# Side-chain edits in a minibinder for thiosulfate sulfurtransferase

The starting design is a 67-residue helical minibinder that lays its first two helices against a thiosulfate sulfurtransferase from Actinomycetota.

Target sequence: MTDVSTAELAGRVGEEGLVLLDVRREDEFSGATVAPCDPRAGHIPGARHLDVALLLETPQSEAVRALVGAPAGAEVIAYCHSGSRSALAVRVLATAGYDARNYTGSWHEWSRDPALPAEPAPPE

Starting design: SRARRLVRRAEEALPLMTEEEFRLFFNALAEQFEDDPAALRYIGRERRRLLPIHRRYIAAGGPRPPR

The predicted pose of the binder on its target:
Amino acid sequence: MTDVSTAELAGRVGEEGLVLLDVRREDEFSGATVAPCDPRAGHIPGARHLDVALLLETPQSEAVRALVGAPAGAEVIAYCHSGSRSALAVRVLATAGYDARNYTGSWHEWSRDPALPAEPAPPE
Amino acid sequence: SRARRLVRRAEEALPLMTEEEFRLFFNALAEQFEDDPAALRYIGRERRRLLPIHRRYIAAGGPRPPR
């Protein structure tokens, strides 16, 4: 499995059929919580939330495929804050039969580039 | 609690985990529950308990690919 770079992912935002999973906590995904070192809250546009805890609770291949909702063999890109939770998620996804790739730069790298889009805006 | 369920899953899978998977699992849990001190204490205690058990599985041959 090859890691995904920020340049590749930035060029694919809005791509039809892209399966992009944010595996952080819901409060990180929604922007309710932001790490003190991060300049922006939220998530990468088009990302679907799939908490890594949920993948770990039900790691059986059929259950994982039901959560992801993509056919076996499909490309699935996962990211988190720093690449560490998504590294584990990618192993679970690969065991379920996906072409799973880790965006190791994750939200930490993405959020630091002001040219890159984010969803949703931080709550006020 | 979710932390207890996840640690139970790790314990059930312990003979099948590589050394790296063990580290990744517990590092990911600590990051996931970083804002919950009680969960962090529980996760840390269980990691310390499970590490020598896991090392015995590794010494006995460890897991086999794939999966």

The binder's helix 1 runs along target residues D51, A53, L56 and E57. Helix 2 covers the target's L56 and L88 and meets its arginines R25, R85 and R91. All structures and outcomes here are computed predictions, untested by experiment.

Each step edits the working design, meaning the best so far.

## Step 1: T18M

The binder's T18, in the loop before helix 2, grazes target R91. What does methionine do here?

Result: T18M comes out far behind in the prediction and is dropped. No reliable bound arrangement emerges, which threonine's faint contact does not explain.

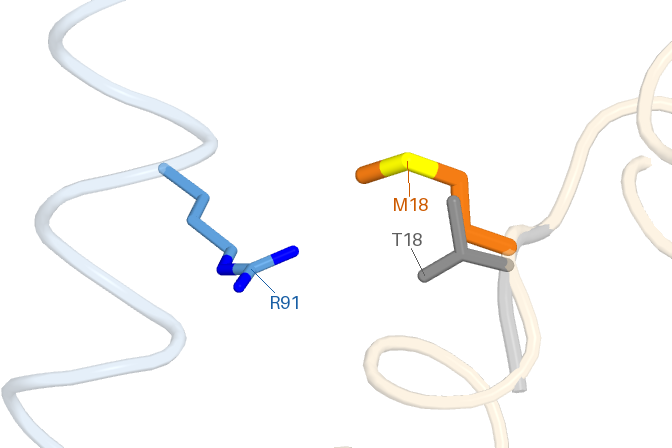
T18M overlaid on the earlier pose near target R91, with the old side chain gray, the new one orange and target residues blue. Dashes in these pictures mark polar contacts in a single prediction; the discussion ignores those that don't recur across predictions.

## Step 2: A28W

In binder helix 2, A28 rests against target R85. How does tryptophan compare?

Result: The edit is predicted to be severely damaging, so alanine stays. The binder can no longer be placed with confidence, probably because the bulky ring has no room where the helix meets the target.

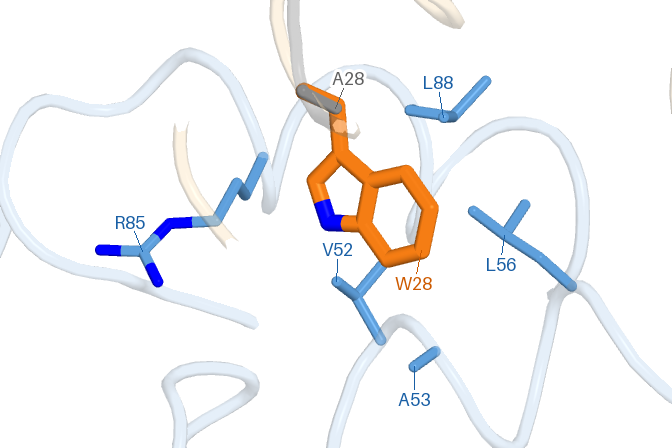
A28W overlaid on the earlier pose, with target V52, A53, L56, R85 and L88.

## Step 3: L6K

L6, in binder helix 1, lies against target A53 and L56. What follows when it becomes lysine?

Result: Lysine falls far behind in the prediction and is discarded. The variant has no dependable pose, plausibly because burying a charge against this nonpolar patch is costly.

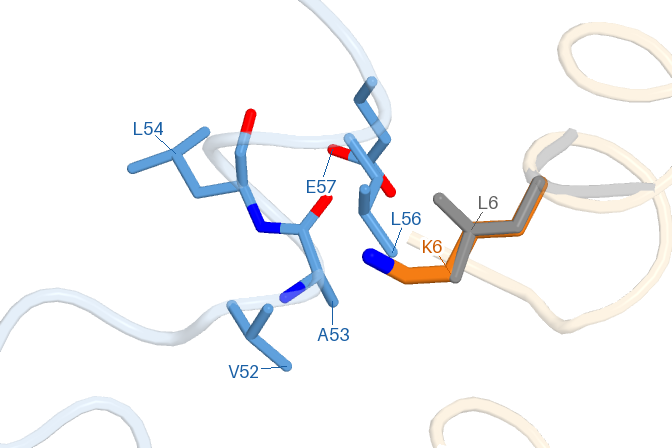
L6K overlaid on the earlier pose, with target V52, A53, L54, L56 and E57.

## Step 4: R2L

Early in helix 1, the binder's R2 forms salt bridges with target D51 and E57 and touches A53. How does leucine fare?

Result: R2L comes out ahead in the prediction and enters the working design. Leucine keeps only the contact with target A53. Exposed salt bridges often contribute little, and a nonpolar side chain may suit that alanine better.

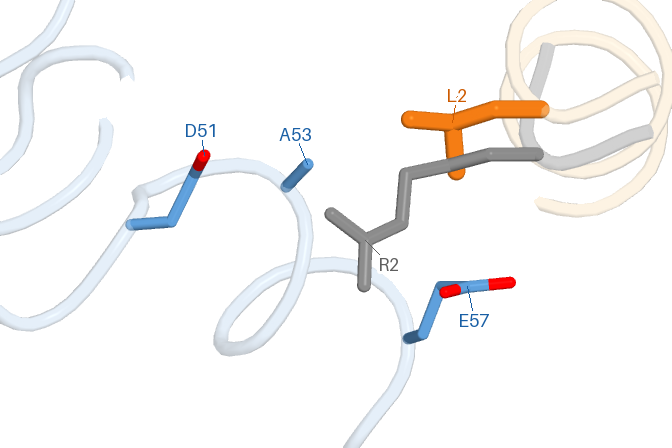
R2L with target D51, A53 and E57.

## Step 5: L29F

L29, in binder helix 2, has no lasting contact with the target. What is the effect of phenylalanine?

Result: It is predicted to be damaging, and leucine remains. The ring only brushes target L56, and its bulk may disturb the binder's own packing.

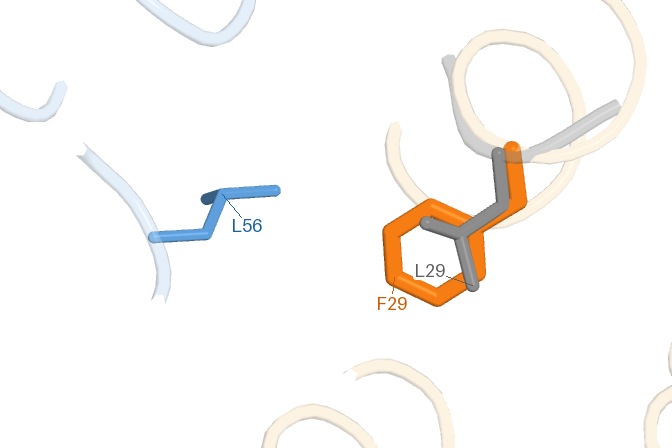
L29F with target L56.

## Step 6: R9Y

In the working design, R9 of helix 1 hydrogen-bonds to the backbone of target L56. Where does tyrosine place the variant?

Result: Far behind in the prediction, so arginine stays. Tyrosine leans on target P59 instead, while binder L6 loses touch with target A53. The long, rigid ring may nudge helix 1 out of position.

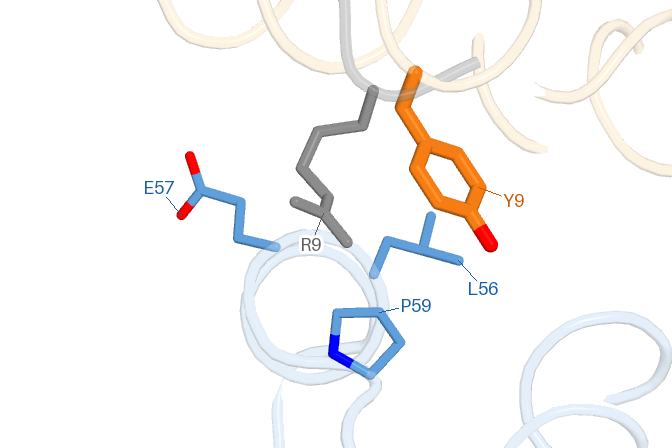
R9Y with target L56, E57 and P59.

## Step 7: F25Y and Q32Y

In binder helix 2, F25 covers target L56 and L88. The binder's Q32 hydrogen-bonds to target D51 and R85, and meets R25 through packing and a backbone hydrogen bond. What if both become tyrosine?

Result: The pair is predicted to be advantageous and is carried forward. Y25 retains phenylalanine's contacts. Y32 keeps the bonds to target R25 and D51 and spreads across R25, D51, V52, A53 and R85. Binder E31 gains bonds to the backbone of target H81, S84 and R85, while binder E21 stops packing against target R91. The wider coverage may explain the gain, but neither edit can be credited alone.

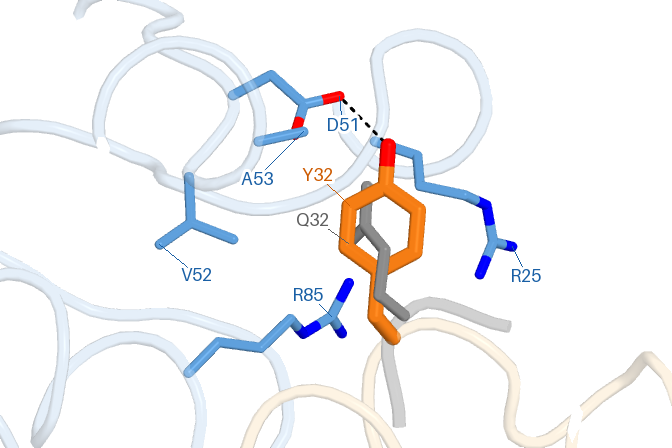
Q32Y with target R25, D51, V52, A53 and R85.

## Step 8: L6V

The binder's L6 now sits against target L56 and E57. How does the shorter valine compare?

Result: Valine comes out behind in the prediction and is set aside. It merely skims target A53, L56 and E57, and binder E31 loses contacts with target H81 and S84. Valine probably lacks the reach, and it favors helices less than leucine does.

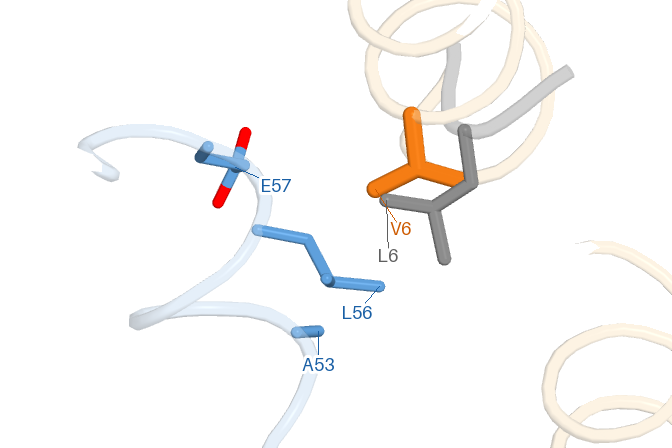
L6V with target A53, L56 and E57.

## Step 9: R5N and Y25M

R5 in binder helix 1 forms a salt bridge with target E57, and Y25 in helix 2 covers target L56 and L88. What happens with asparagine and methionine, respectively?

Result: Together they are predicted to be very damaging, and neither is kept. No convincing complex appears. Losing the charge, the ring or both could be responsible.

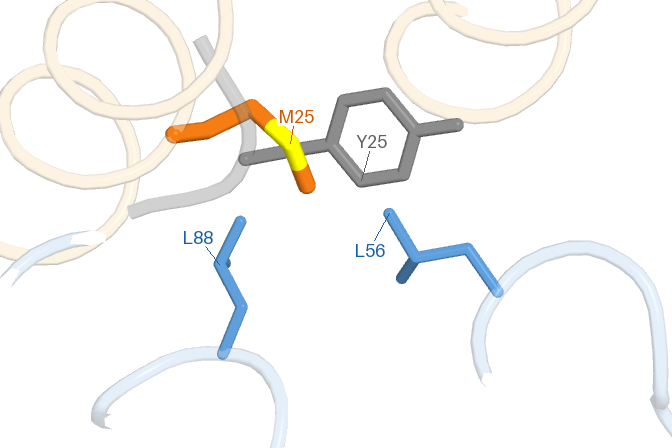
Y25M with target L56 and L88.

## Step 10: E21L

E21, in binder helix 2, makes a salt bridge with target R91. What does leucine change?

Result: The variant moves ahead in the prediction and becomes the working design. Leucine only grazes target L88, so contacts explain little. An uncharged side chain may be easier to accommodate beside that nonpolar residue.

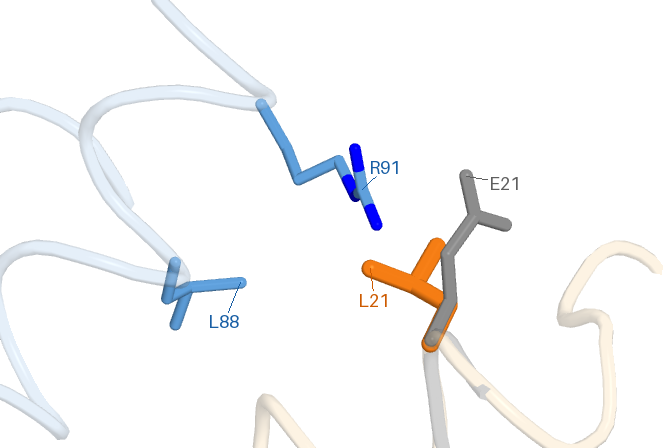
E21L with target L88 and R91.

## Step 11: P63G

P63, in the binder's tail, makes no persistent target contact. How does glycine fare?

Result: The prediction is essentially level, and proline stays. Glycine does not engage the target either, which likely explains the indifference.

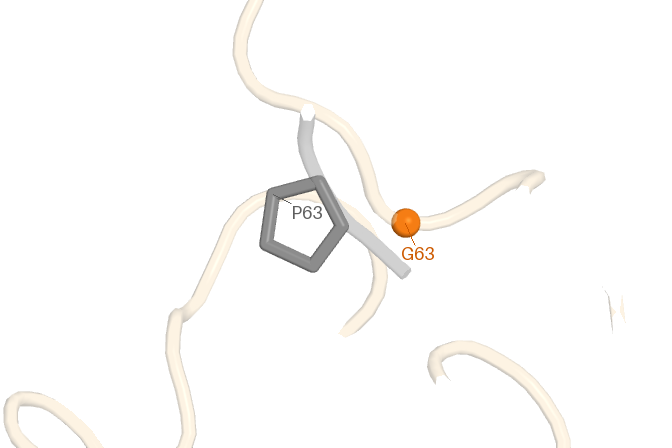
P63G, with no target residue near enough to draw.

## Step 12: L6F

In helix 1 of the working design, L6 rests on target L56. What comes of phenylalanine?

Result: It is predicted to be tolerated, without advantage, and is not adopted. The ring contacts target A53 and L56, and binder E31 picks up target C80 and G83, but binder L2 leaves target A53. Either large hydrophobic residue seems to serve.

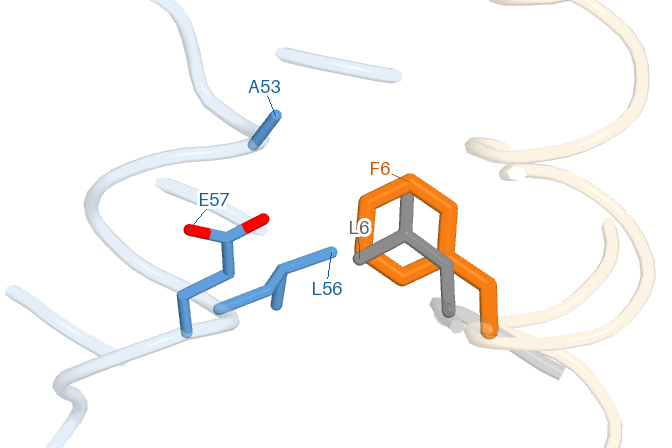
L6F with target A53, L56 and E57.

## Step 13: R9H

The binder's R9 now lies along target E57 and hydrogen-bonds to its backbone. How does histidine compare?

Result: The two come out about even in the prediction, leaving the working design unchanged. Histidine packs against target E57 without the hydrogen bond, suggesting that the bond is dispensable.

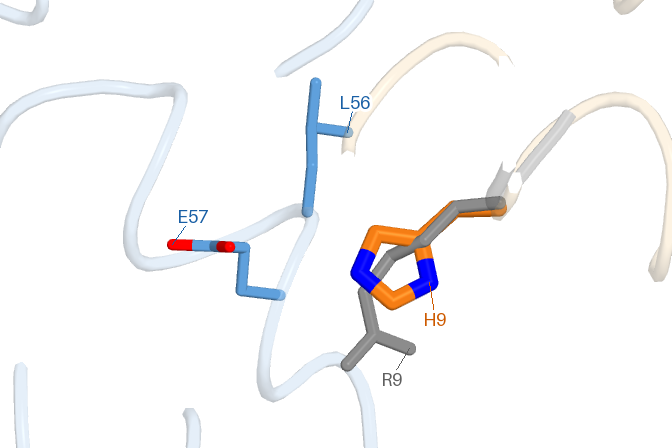
R9H with target L56 and E57.

## Step 14: R9L

The same binder arginine, packed against target E57 and bonded to its backbone, becomes leucine. What is the outcome?

Result: R9L is predicted to be advantageous and joins the working design. Leucine preserves the packing against target E57, and binder E31 adds a bond to the backbone of target G83. A compact, helix-favoring side chain may seat helix 1 better than arginine or either ring.

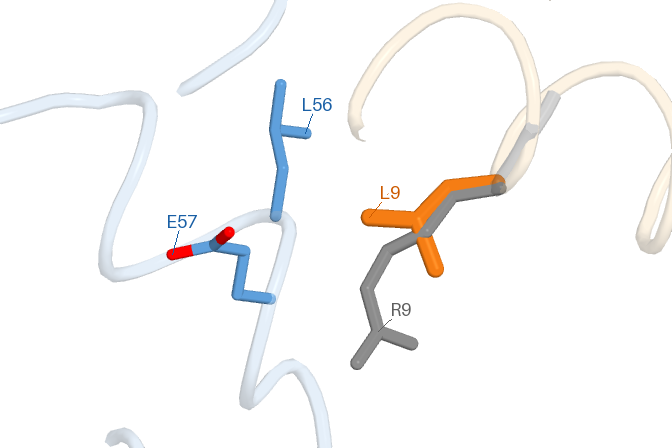
R9L with target L56 and E57.

## Step 15: A28D

The binder's A28 now nestles against target R85 and L88. What does aspartate do there?

Result: A28D lands far behind in the prediction and is rejected. The binder takes a different pose, with aspartate touching target S82 and hydrogen-bonding to S82 and S84. The original site apparently accommodates a charged group poorly, as it does tryptophan's bulk.

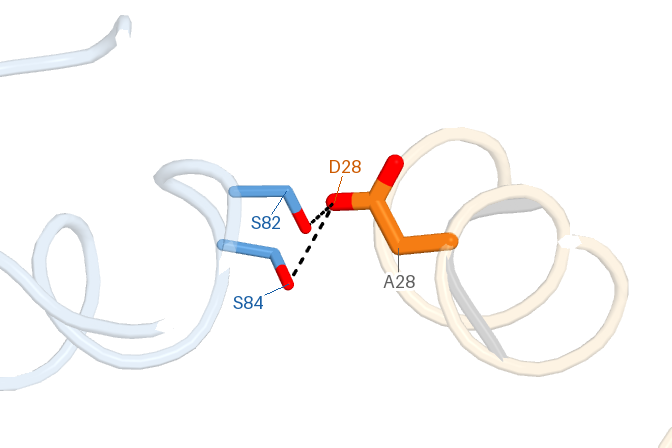
A28D with target S82 and S84, the earlier binder overlaid on the variant's pose.

## Step 16: E31Y

E31, in binder helix 2, hydrogen-bonds to target S82 and the backbone of H81, G83 and S84. It also packs against target S82, S84 and R85, forming a salt bridge with the last. How does tyrosine fare?

Result: The predicted damage is large, so glutamate remains. Tyrosine retains only the packing against target S84, and binder E34 loses a hydrogen bond to target H81. A carboxylate can accept bonds from several donors while balancing an arginine, a role tyrosine probably cannot fill.

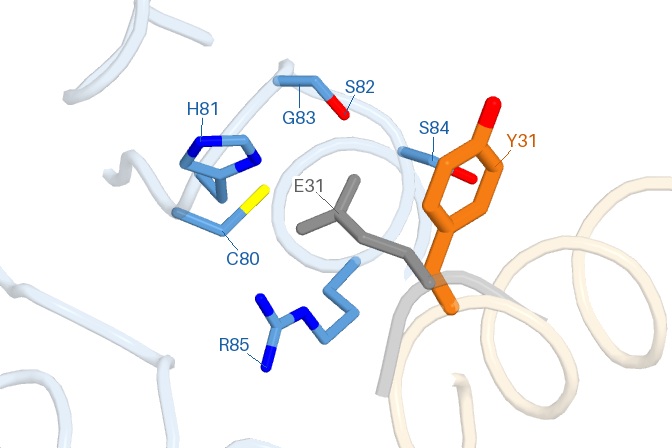
E31Y with target C80, H81, S82, G83, S84 and R85.

## Step 17: L16Y and Y42E

Neither L16 in binder helix 1 nor Y42 in helix 3 consistently touches the target. What if they become tyrosine and glutamate, respectively?

Result: The pair is predicted to be tolerated, with no gain, and is left out. Both positions stay clear of the target, presumably why little changes.

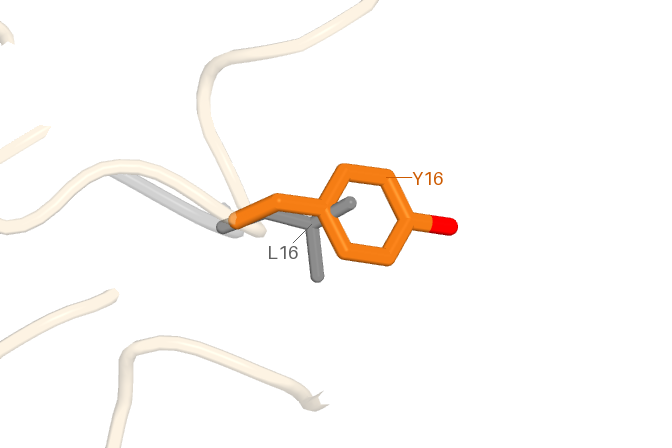
L16Y, with no target residue within drawing range.

## Step 18: E20D

E20, in binder helix 2, pairs its charge with target R91. What is the effect of the shorter aspartate?

Result: The prediction hardly moves, and glutamate is retained. Aspartate forms the same salt bridge, perhaps because the flexible arginine can reach either acid.

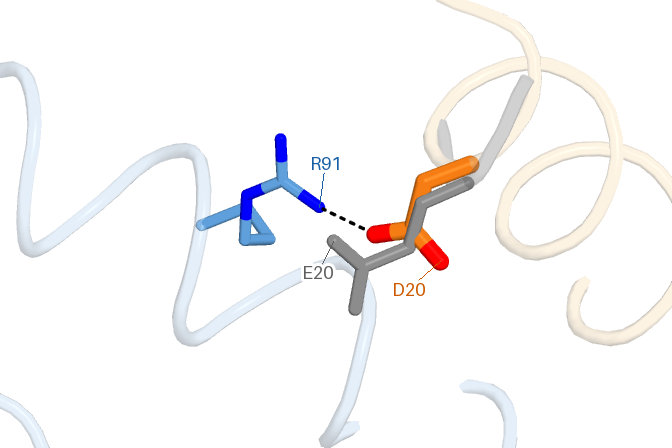
E20D with target R91.

## Step 19: L21M and D35L

The binder's L21 brushes target L88, while its D35, in the loop after helix 2, forms a salt bridge with target R25. How do methionine and leucine, respectively, compare?

Result: They come out roughly level in the prediction and are not carried forward. M21 settles against target R91, while L35 trades the salt bridge for glancing contacts with target R25, T33, A35 and P36. The edits may each be neutral or may offset one another.

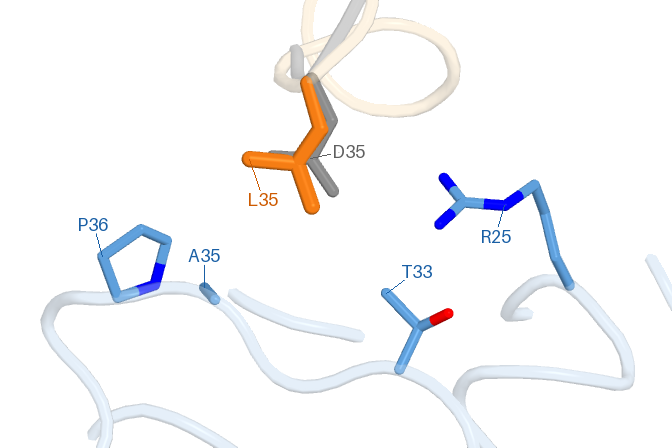
D35L with target R25, T33, A35 and P36.

## The final design

The best design is the one from step 14, carrying R2L, R9L, E21L, F25Y and Q32Y. It comes out far ahead of the start in the prediction, with a confidently modelled interface.

Final sequence: SLARRLVRLAEEALPLMTEELFRLYFNALAEYFEDDPAALRYIGRERRRLLPIHRRYIAAGGPRPPR

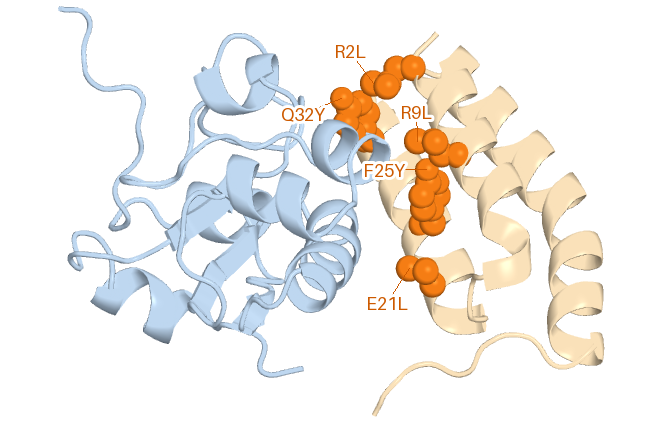
The final complex, with the target pale blue, the binder pale orange and side chains that differ from the start as orange spheres.

## What this target wants from a binder

On helix 2, the predictions favor glutamate at binder position 31, bonded into the target's H81 to S84 stretch and paired with R85. Beside it they favor a small alanine at 28, close against target R85 and L88. Tyrosines at 25 and 32 are favored as a pair, the first covering target L56 and L88, the second spanning R25, D51 to A53, and R85.

On helix 1, the predictions favor leucines at 2 and 9, against target A53 and E57, and leucine or phenylalanine at 6, against L56. At the edges, binder R5 pairs with target E57, though its contribution is never isolated, and either acid at 20 pairs with target R91. Salt bridges are not always preferred, since leucine comes out ahead of the charged originals at 2 and 21.

The predictions disfavor bulk or negative charge at binder position 28, tyrosine at 9 or 31, lysine or valine at 6, phenylalanine at 29, and R5N combined with Y25M. They also disfavor methionine at 18, a reminder that a residue with little target contact is not always free to change.